Supplementary note: sequential substitutions in a 92-residue minibinder against a dephospho-CoA kinase domain-containing protein

The target was isoform 2 of dephospho-CoA kinase domain-containing protein from Laurasiatheria, and the sequence used may represent one domain of it.

Target sequence: MFLVGLTGGIASGKSSVIQVFQQLGCAVIDVDIIARHIVQPGYPAHRRIVEAFGTEVLLENGDIDRKVLGDLIFNQPDRRHLLNSITHPEICKEMMKETFKYFLRGYRYVILDIPLLFETKKLLKYMKHTVVVYW

Starting binder sequence: SMLDLLKDFFELFVDLWDALGSISSSARSKYERIISRGEALIEKGERLLESGKLSSAEAEMTRNQINMLSFMVAFGKSFLEDYGYLERWRNQ

Modelled complex:
């Protein structure tokens, strides 16, 4: 089984590359979907975000207001690093769970679709194989 | 043997899974141990491949285990960096 990190900007044609891999029978793990999933109410990351940033980052229904949180950390590297330290363990746990499922199912290729805003270079520098689409 | 490597691989996966849920002061040593054990298992798998004693199917499984181990080591290294940064930030 080959693990391939795929990165690139939204406008880079990455979605078309992903569709080709899926048509070829590759498994694709969407890290942005995982990132949205693990911050839902009831998850450890949700509690830790509220503890670190206050209830001001919540919507009325208790979900994380991603725009408010994004604006809060936009120009504040220390707050951005804190948020990453809260979310990275949970994202990587889900990524590892999904990768392990494909390993057990005998997939030859597993594509990790990692958005640039997730600091993918830190994880990717330790990976053996990476594909960059336009960046 | 390949079966011994497979057992050690699953044990390391469980250890990494348990460590990923922790931000305690003891988590640092867990990640360091996981990285060291993972790298040792990669070398063991590479020696098995070089031995010439594996069937084609066993060699394919061994390569898949090495690739998954490399992925787990990459996670451990990434978290060790994040943990160190978080600790410095919290102690300011």
């Amino acid at each position: 089984m080959f693990l391939v990190g795929l990165t690139g900007g939204i406008a880079s044609g990455k979605s078309s590359v992903i569709q080709v891999f899926q048509q070829l029978g590759c498994a694709v793990i969407d890290v942005d979907i995982i990132a949205r999933h693990i911050v839902q109410p009831g998850y450890p990351a949700h509690r830790r975000i509220v503890e670190a940033f206050g209830t001001e980052v919540l919507l009325e229904n208790g979900d994380i207001d991603r725009k408010v949180l994004g604006d809060l950390i936009f120009n504040q590297p220390d707050r951005r690093h804190l948020l990453n330290s809260i979310t990275h363990p949970e994202i990587c746990k889900e990524m590892m769970k999904e990768t392990f499922k494909y390993f057990l199912r005998g997939y030859r290729y597993v594509i990790l679709d990692i958005p640039l805003l997730f600091e993918t270079k830190k994880l990717l520098k330790y990976m053996k194989h990476t594909v960059v689409v336009y960046w | 043997s390949m079966l011994d490597l497979l057992k050690d691989f699953f044990e390391l996966f469980v250890d990494l899974w348990d460590a990923l849920g922790s931000i305690s002061s003891s988590a640092r040593s867990k990640y360091e141990r996981i990285i060291s054990r993972g790298e040792a298992l990669i070398e063991k798998g590479e020696r098995l491949l070089e031995s010439g004693k594996l069937s084609s199917a066993e060699a394919e499984m061994t390569r898949n285990q090495i690739n998954m181990l490399s992925f787990m080591v990459a996670f451990g290294k990434s978290f060790l960096e994040d943990y160190g940064y978080l600790e410095r930030w919290r102690n300011q």

All structures and all changes in binding described here were computed; none was measured.

Next to the starting design, which served as the first incumbent (the best design so far), the N64S+L86F variant was predicted to bind the target about equally well. Both positions lie on the binder's third helix. N64 had hydrogen-bonded to the backbone of target M1 and touched M1 and F103, and S64 kept all of this. F86 rested on target S85, as L86 had. The preserved contacts probably account for the small effect. The starting design remained the incumbent.

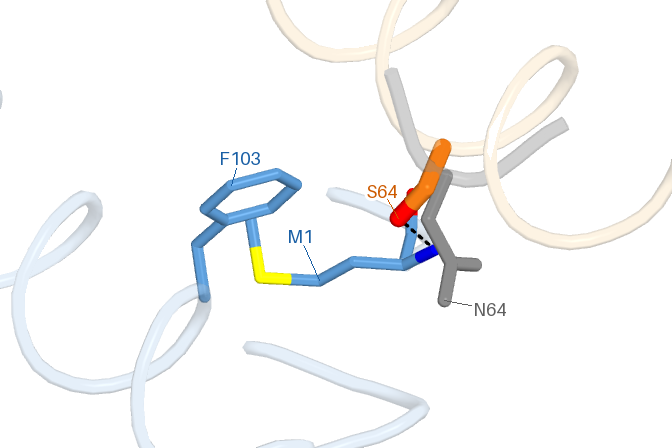
Close-up of N64S beside target residues M1 and F103, with the old side chain in gray, the new one in orange and the target in blue. Each close-up shows one of several predicted models, with close polar atoms joined by dashes; the discussion ignores those that don't recur across predictions.

If W17F+A74V were tested, the variant would be expected to come out behind the incumbent. W17, on the binder's first helix, had lain against target K93 and K97, while A74, on the third, had touched target Y126. Neither new side chain was placed reliably in the model, so the contacts do not explain the loss, and the pair cannot be separated. The starting design was retained.

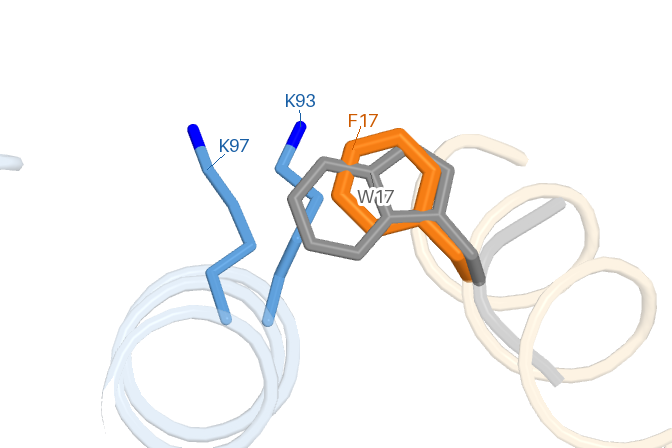
Close-up of W17F beside target residues K93 and K97.

With L16W+A74Y, the binder was predicted to hold the target less firmly. L16 had contacted target M96 from the first helix, and A74 had again met Y126 from the third. Both substitutions introduced large aromatic rings, which may have been hard to fit at one or both sites. The model gave no dependable position for either ring, so this remains a guess. The incumbent was unchanged.

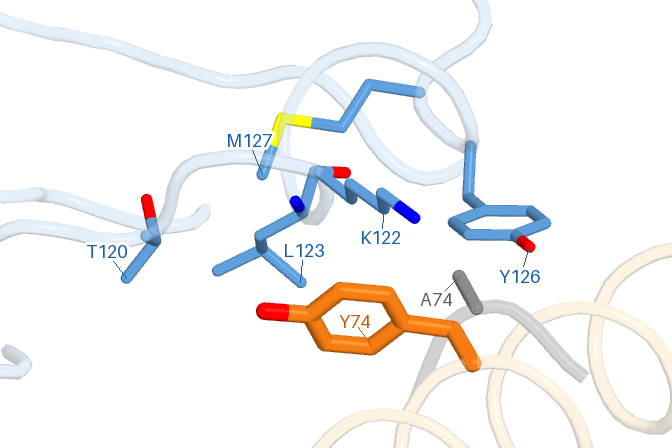
Close-up of A74Y with target residues T120, K122, L123, Y126 and M127.

F13L+Y85F was predicted to weaken binding. F13 had packed between target M96 and F100, and Y85, near the end of the third helix, had rested on target H81. The first substitution removed an aromatic ring and the second a hydroxyl. Neither replacement had a trustworthy modelled position, and this variant alone could not show which change mattered. The starting design was kept.

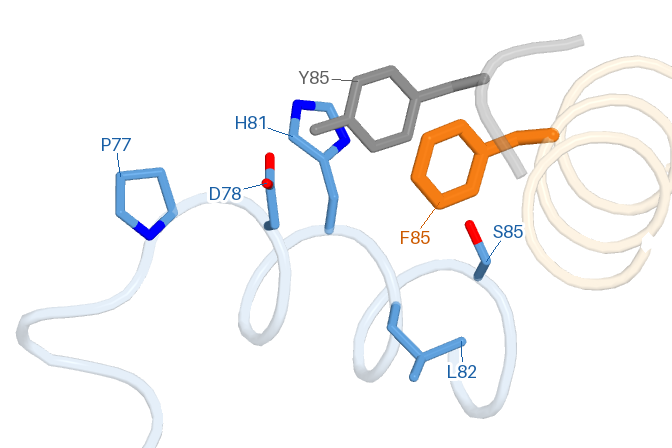
Close-up of Y85F with target residues P77, D78, H81, L82 and S85.

Next to the incumbent, the G21S+N64L variant was predicted to bind about equally well. S21 gained a hydrogen bond to target K93, where G21 had only grazed R48. L64 still touched target M1 and F103 but could not keep the hydrogen bond to the M1 backbone. Gains and losses may have offset each other, although several neighboring contacts also shifted. The starting design stayed in place.

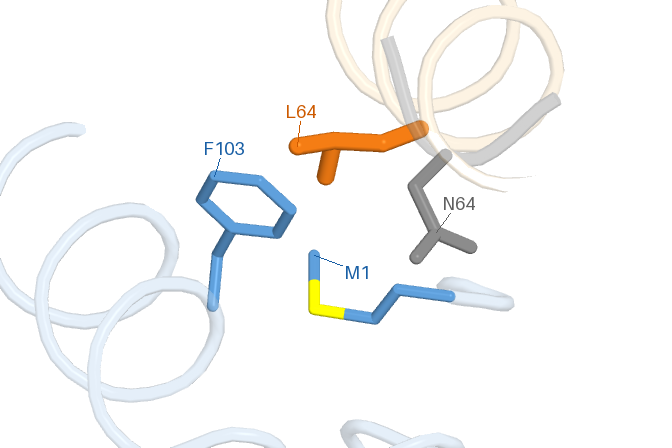
Close-up of N64L beside target residues M1 and F103.

If F79M were tested, it would be expected to come out far ahead of the incumbent. F79, on the third helix, had packed against target P89 and C92; M79 made only light contact with H88 and C92. Nearby, binder L20 moved its contact from target M96 to C92. The local contacts therefore do not explain so large a predicted gain. F79M was carried forward, and the design containing it became the incumbent.

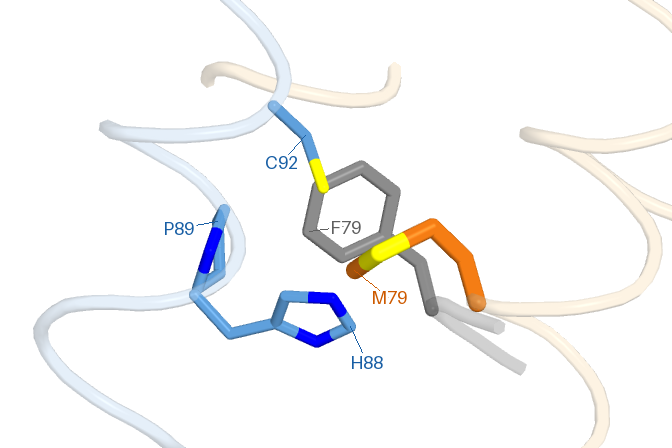
Close-up of F79M with target residues H88, P89 and C92.

With Q65I+N67E added, the binder was predicted to hold the target more firmly. I65 kept the contact with target F103 that Q65 had made. N67 had hydrogen-bonded to the backbone of target M1; E67 instead hydrogen-bonded to the backbone of L3 and to H129, while touching M1 and L3. The acid's new polar contacts may have contributed, but the two substitutions were not tested apart. Both were carried forward alongside F79M.

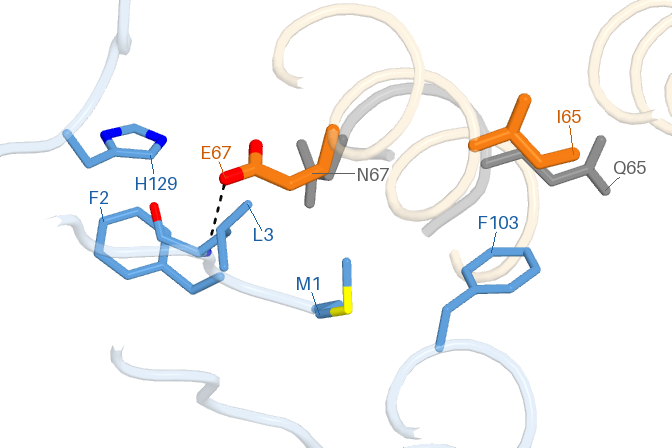
Close-up of Q65I and N67E with target residues M1, F2, L3, F103 and H129.

D82E was predicted to weaken binding severely. In the incumbent, D82 on the third helix joined a hydrogen bond to target H88 with a salt bridge to K122. E82 preserved the negative charge and the salt bridge, but exchanged the H88 hydrogen bond for one to S85. The longer side chain was probably a poorer fit for this pair of partners, so charge alone was not enough. D82 was retained.

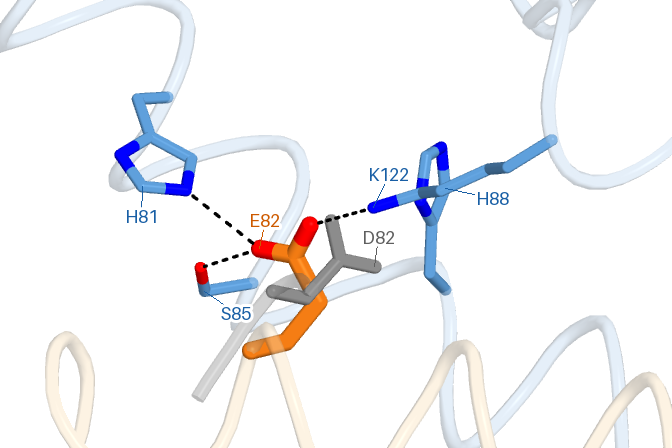
Close-up of D82E with target residues H81, S85, H88 and K122.

Next to the incumbent, the S78P+E81R variant was predicted to bind far worse. S78 had touched target K122 and L123. E81 had formed a salt bridge with K125 and a hydrogen bond to Y126, also packing on K122 and Y126. Reversing the charge at 81 beside these lysines was plausibly harmful, but neither replacement was modelled in a reliable position and the proline was a second possible cause. Neither substitution was kept.

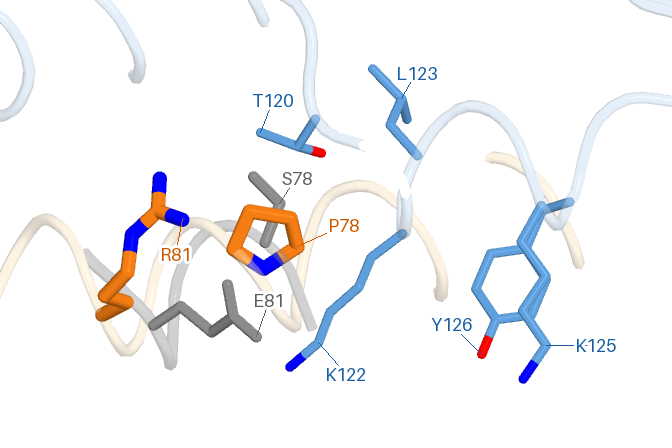
Close-up of S78P and E81R with target residues T120, K122, L123, K125 and Y126.

If Y85F were tested alone, it would be expected to come out far behind the incumbent. F85 touched target H81, L82 and S85, more residues than the H81 contact listed for Y85. Yet the whole binding pose shifted, and binder W17, L20 and I23 lost contacts with target K93, C92 and R48 respectively. Since the substitution removed only a hydroxyl, that polar group was probably important, and added packing did not replace it. Y85 stayed.

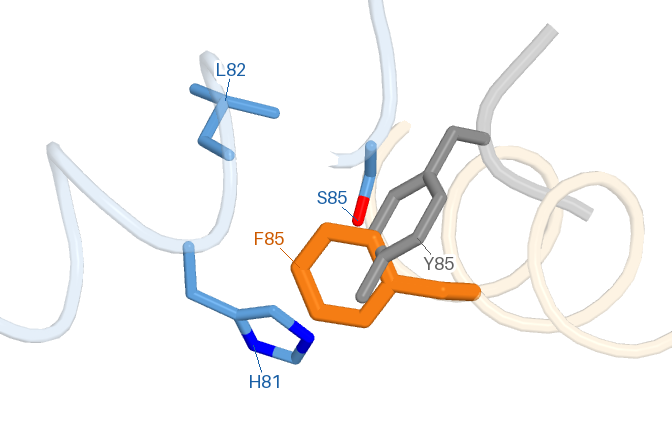
Close-up of Y85F with the old binder laid onto the new pose, showing target residues H81, L82 and S85.

With F13W+E81R, the binder was predicted to hold the target far less firmly. W13 still packed on target M96 and F100, as F13 had. At 81, the salt bridge to K125 and the hydrogen bond to Y126 disappeared, and R81 lay near the like-charged K122. That repulsion is a likely contributor, though the larger ring at 13 was not tested separately. The incumbent kept F13 and E81.

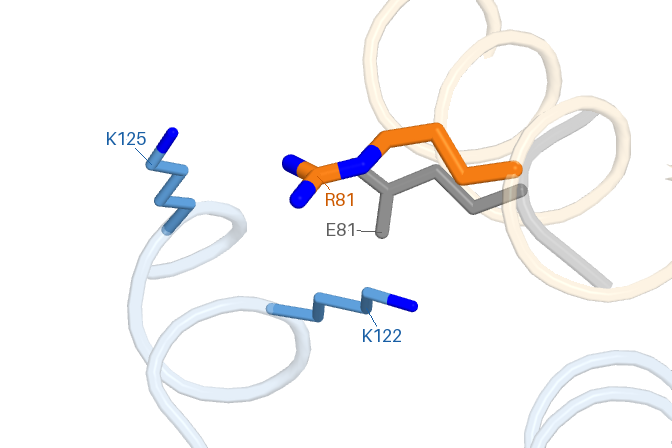
Close-up of E81R with the old binder laid onto the new pose, showing target residues K122 and K125.

M61V+E81F was predicted to weaken binding severely. V61 lost the contact with target F103 that M61 had made. F81 still packed on target K122, but no longer offered a charge to K125 or a hydrogen bond to Y126; neighboring D82 also lost its salt bridge with K122. Losing an acid in this lysine-rich area probably hurt, although the shorter side chain at 61 may have shared the blame. Neither change was adopted.

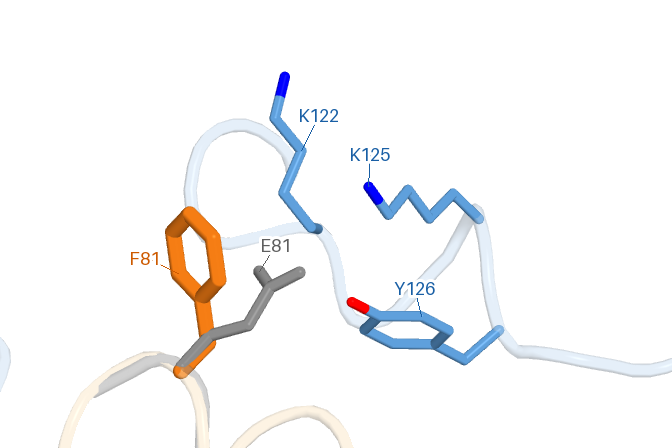
Close-up of E81F with target residues K122, K125 and Y126.

Next to the incumbent, the F75I+K77Y variant was predicted to bind the target better. On the third helix, F75 had packed on target C92, M95, M96 and L123; the smaller I75 kept only C92 and M96. Binder F71 gained contacts with M95 and M96. Y77 continued to pack on target Y126, now with an aromatic ring in place of a lysine chain. The smaller residue at 75 may have made room for F71, but the pair's benefit cannot be divided. Both substitutions joined Q65I, N67E and F79M in the new incumbent.

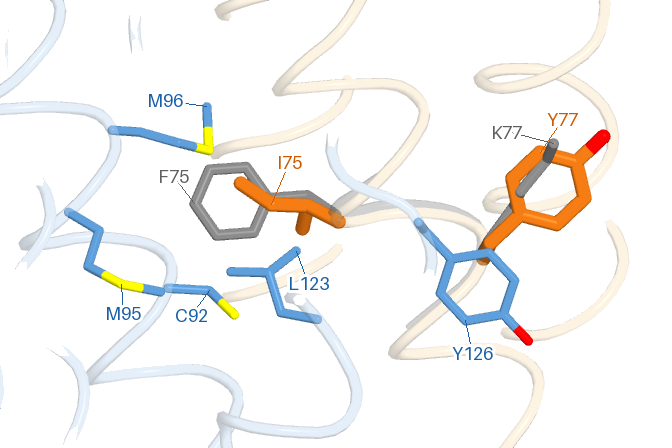
Close-up of F75I and K77Y with target residues C92, M95, M96, L123 and Y126.

If F13Y+N64D were tested, the variant would be expected to come out about level with the incumbent. Y13 retained the packing of F13 on target M96 and F100 and added a hydrogen bond to the M96 backbone. D64 kept the hydrogen bond to the M1 backbone and the contacts with M1 and F103 that N64 had made. Preserving these contacts probably limited the effect; the extra hydrogen bond brought no clear predicted gain. The incumbent was left as it was.

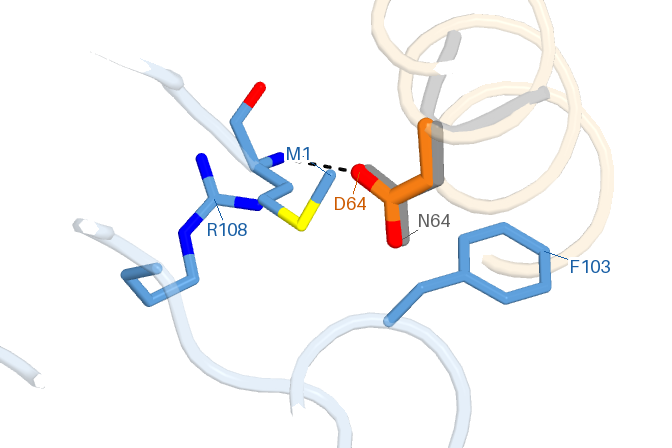
Close-up of N64D with target residues M1, F103 and R108.

With M68K, the binder was predicted to hold the target far less firmly. M68, on the third helix, had packed on target M1, T99, F100 and F103. K68 kept M1 and F103 but lost T99 and F100, and binder F9 and I65 both lost contact with F103. A charged side chain was probably ill-suited to this largely nonpolar surface. M68 was retained.

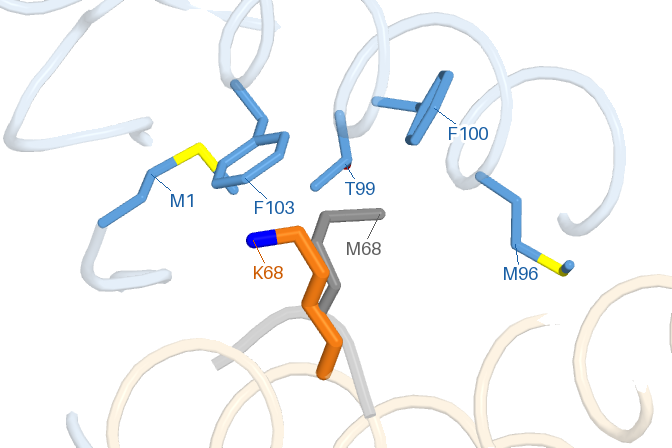
Close-up of M68K with target residues M1, M96, T99, F100 and F103.

S78P was predicted to have almost no effect on binding. S78 had touched target L123, whereas P78 touched K122 and Y126, and binder F71 gained a contact with L123. This exchange of modest contacts may explain the near-tie. It also made the proline a less likely main cause of the earlier S78P+E81R loss, although that pair had been tried in a different incumbent. S78 was kept.

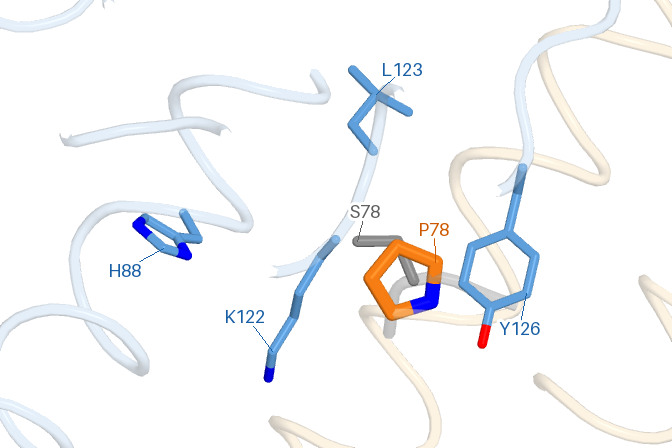
Close-up of S78P with target residues H88, K122, L123 and Y126.

Next to the incumbent, the E60P+F71L variant was predicted to bind worse. Position 60 had no lasting contact with the target before or after the change. F71 had packed on target L3, M95, M96, T99, L112 and M127, but L71 reached only L3 and T99. The smaller side chain probably filled this nonpolar site less well, though a proline at 60 could have disturbed the helix. The incumbent retained E60 and F71.

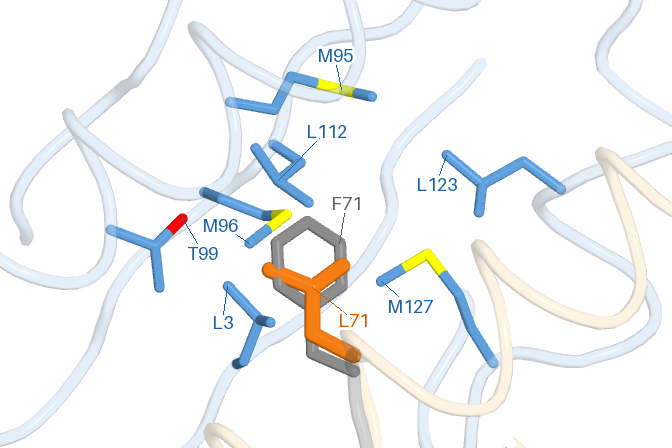
Close-up of F71L with target residues L3, M95, M96, T99, L112, L123 and M127.

If I75R+M79R were tested, the variant would be expected to come out far behind the incumbent. I75 had packed on target C92 and M96, and M79 on H88 and P89. Two positive charges probably suited these mainly nonpolar contacts poorly, but neither arginine had a reliable modelled position and their effects were not separated. I75 and M79 were retained.

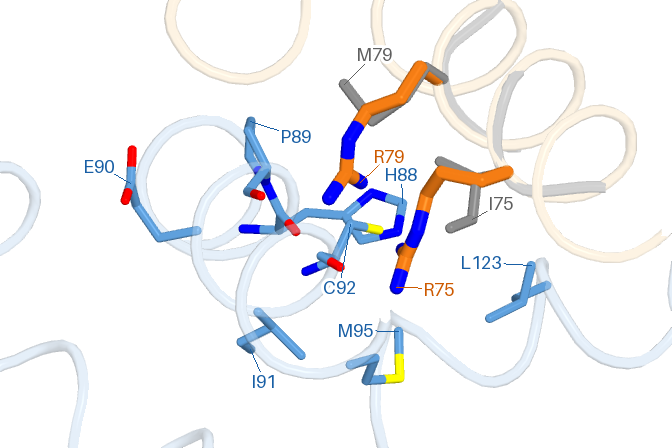
Close-up of I75R and M79R with the variant laid onto the earlier design's pose, showing target residues H88, P89, E90, I91, C92, M95 and L123.

With E60D+F71N, the binder was predicted to hold the target far less firmly. Position 60 again lacked a lasting target contact, and its acidic charge was preserved. N71 touched only L3 of the six target residues that F71 had contacted. A small polar side chain was probably a poor replacement for the phenyl ring here, although the accompanying change at 60 leaves some doubt. Neither substitution was adopted.

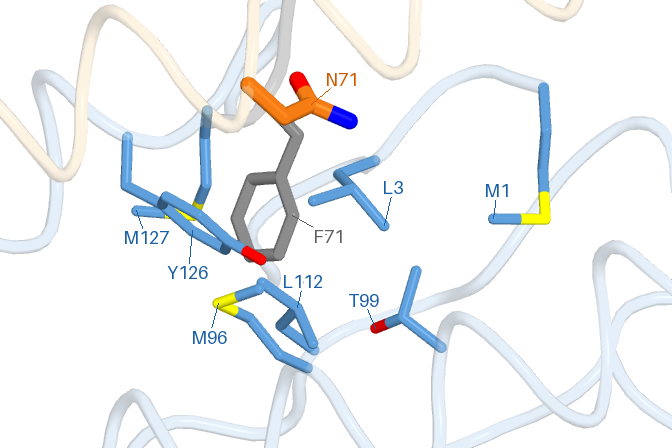
Close-up of F71N with target residues M1, L3, M96, T99, L112, Y126 and M127.

The overall best design therefore carried Q65I, N67E, F75I, K77Y and F79M, and was predicted to bind far better than the starting design.

Final binder sequence: SMLDLLKDFFELFVDLWDALGSISSSARSKYERIISRGEALIEKGERLLESGKLSSAEAEMTRNIIEMLSFMVAIGYSMLEDYGYLERWRNQ

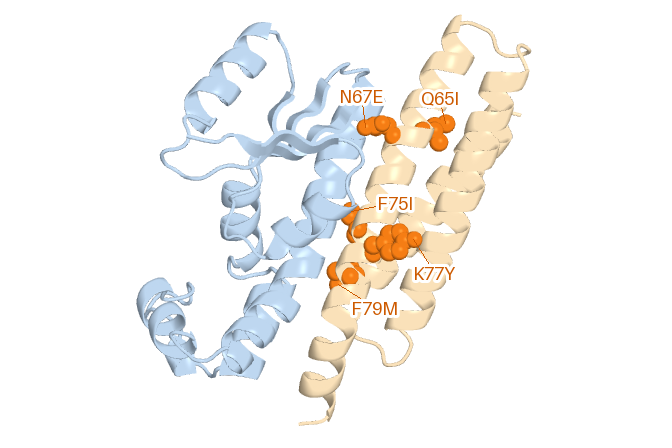
The whole final complex, with the target in pale blue, the binder in pale orange and side chains that differ from the start shown as orange spheres.

Taken together, the predictions favored a nonpolar core flanked by precisely placed polar groups. On the binder's first helix, F9, F10 and F13 covered target F100, with F13 also reaching M96. F13Y appeared tolerable in a pair, while the losses with leucine or tryptophan at 13 were confounded by other changes. On the third helix, M68 and F71 extended the nonpolar contact. The predictions favored keeping M68 uncharged and F71 large and aromatic, the latter with some doubt because position 60 changed too. At 75 and 79, isoleucine and methionine were favored over the original phenylalanines, and paired arginines were strongly disfavored.

Polar positions needed more than the right general character. E67 suited the edge formed by target L3, K128 and H129, although its benefit was not isolated from that of I65. D82 was favored over the longer glutamate opposite H88 and K122. An acid at 81 suited K125 and Y126; arginine and phenylalanine there accompanied large predicted losses, but always in pairs. Y85 needed its hydroxyl, which in the final model hydrogen-bonded to the backbone of target D78 and L82. By contrast, position 64 tolerated several side chains in paired tests, and S78P alone was nearly neutral. For further designs, the predictions favor preserving the nonpolar center and the acids facing the lysines, and avoiding positive charge at either.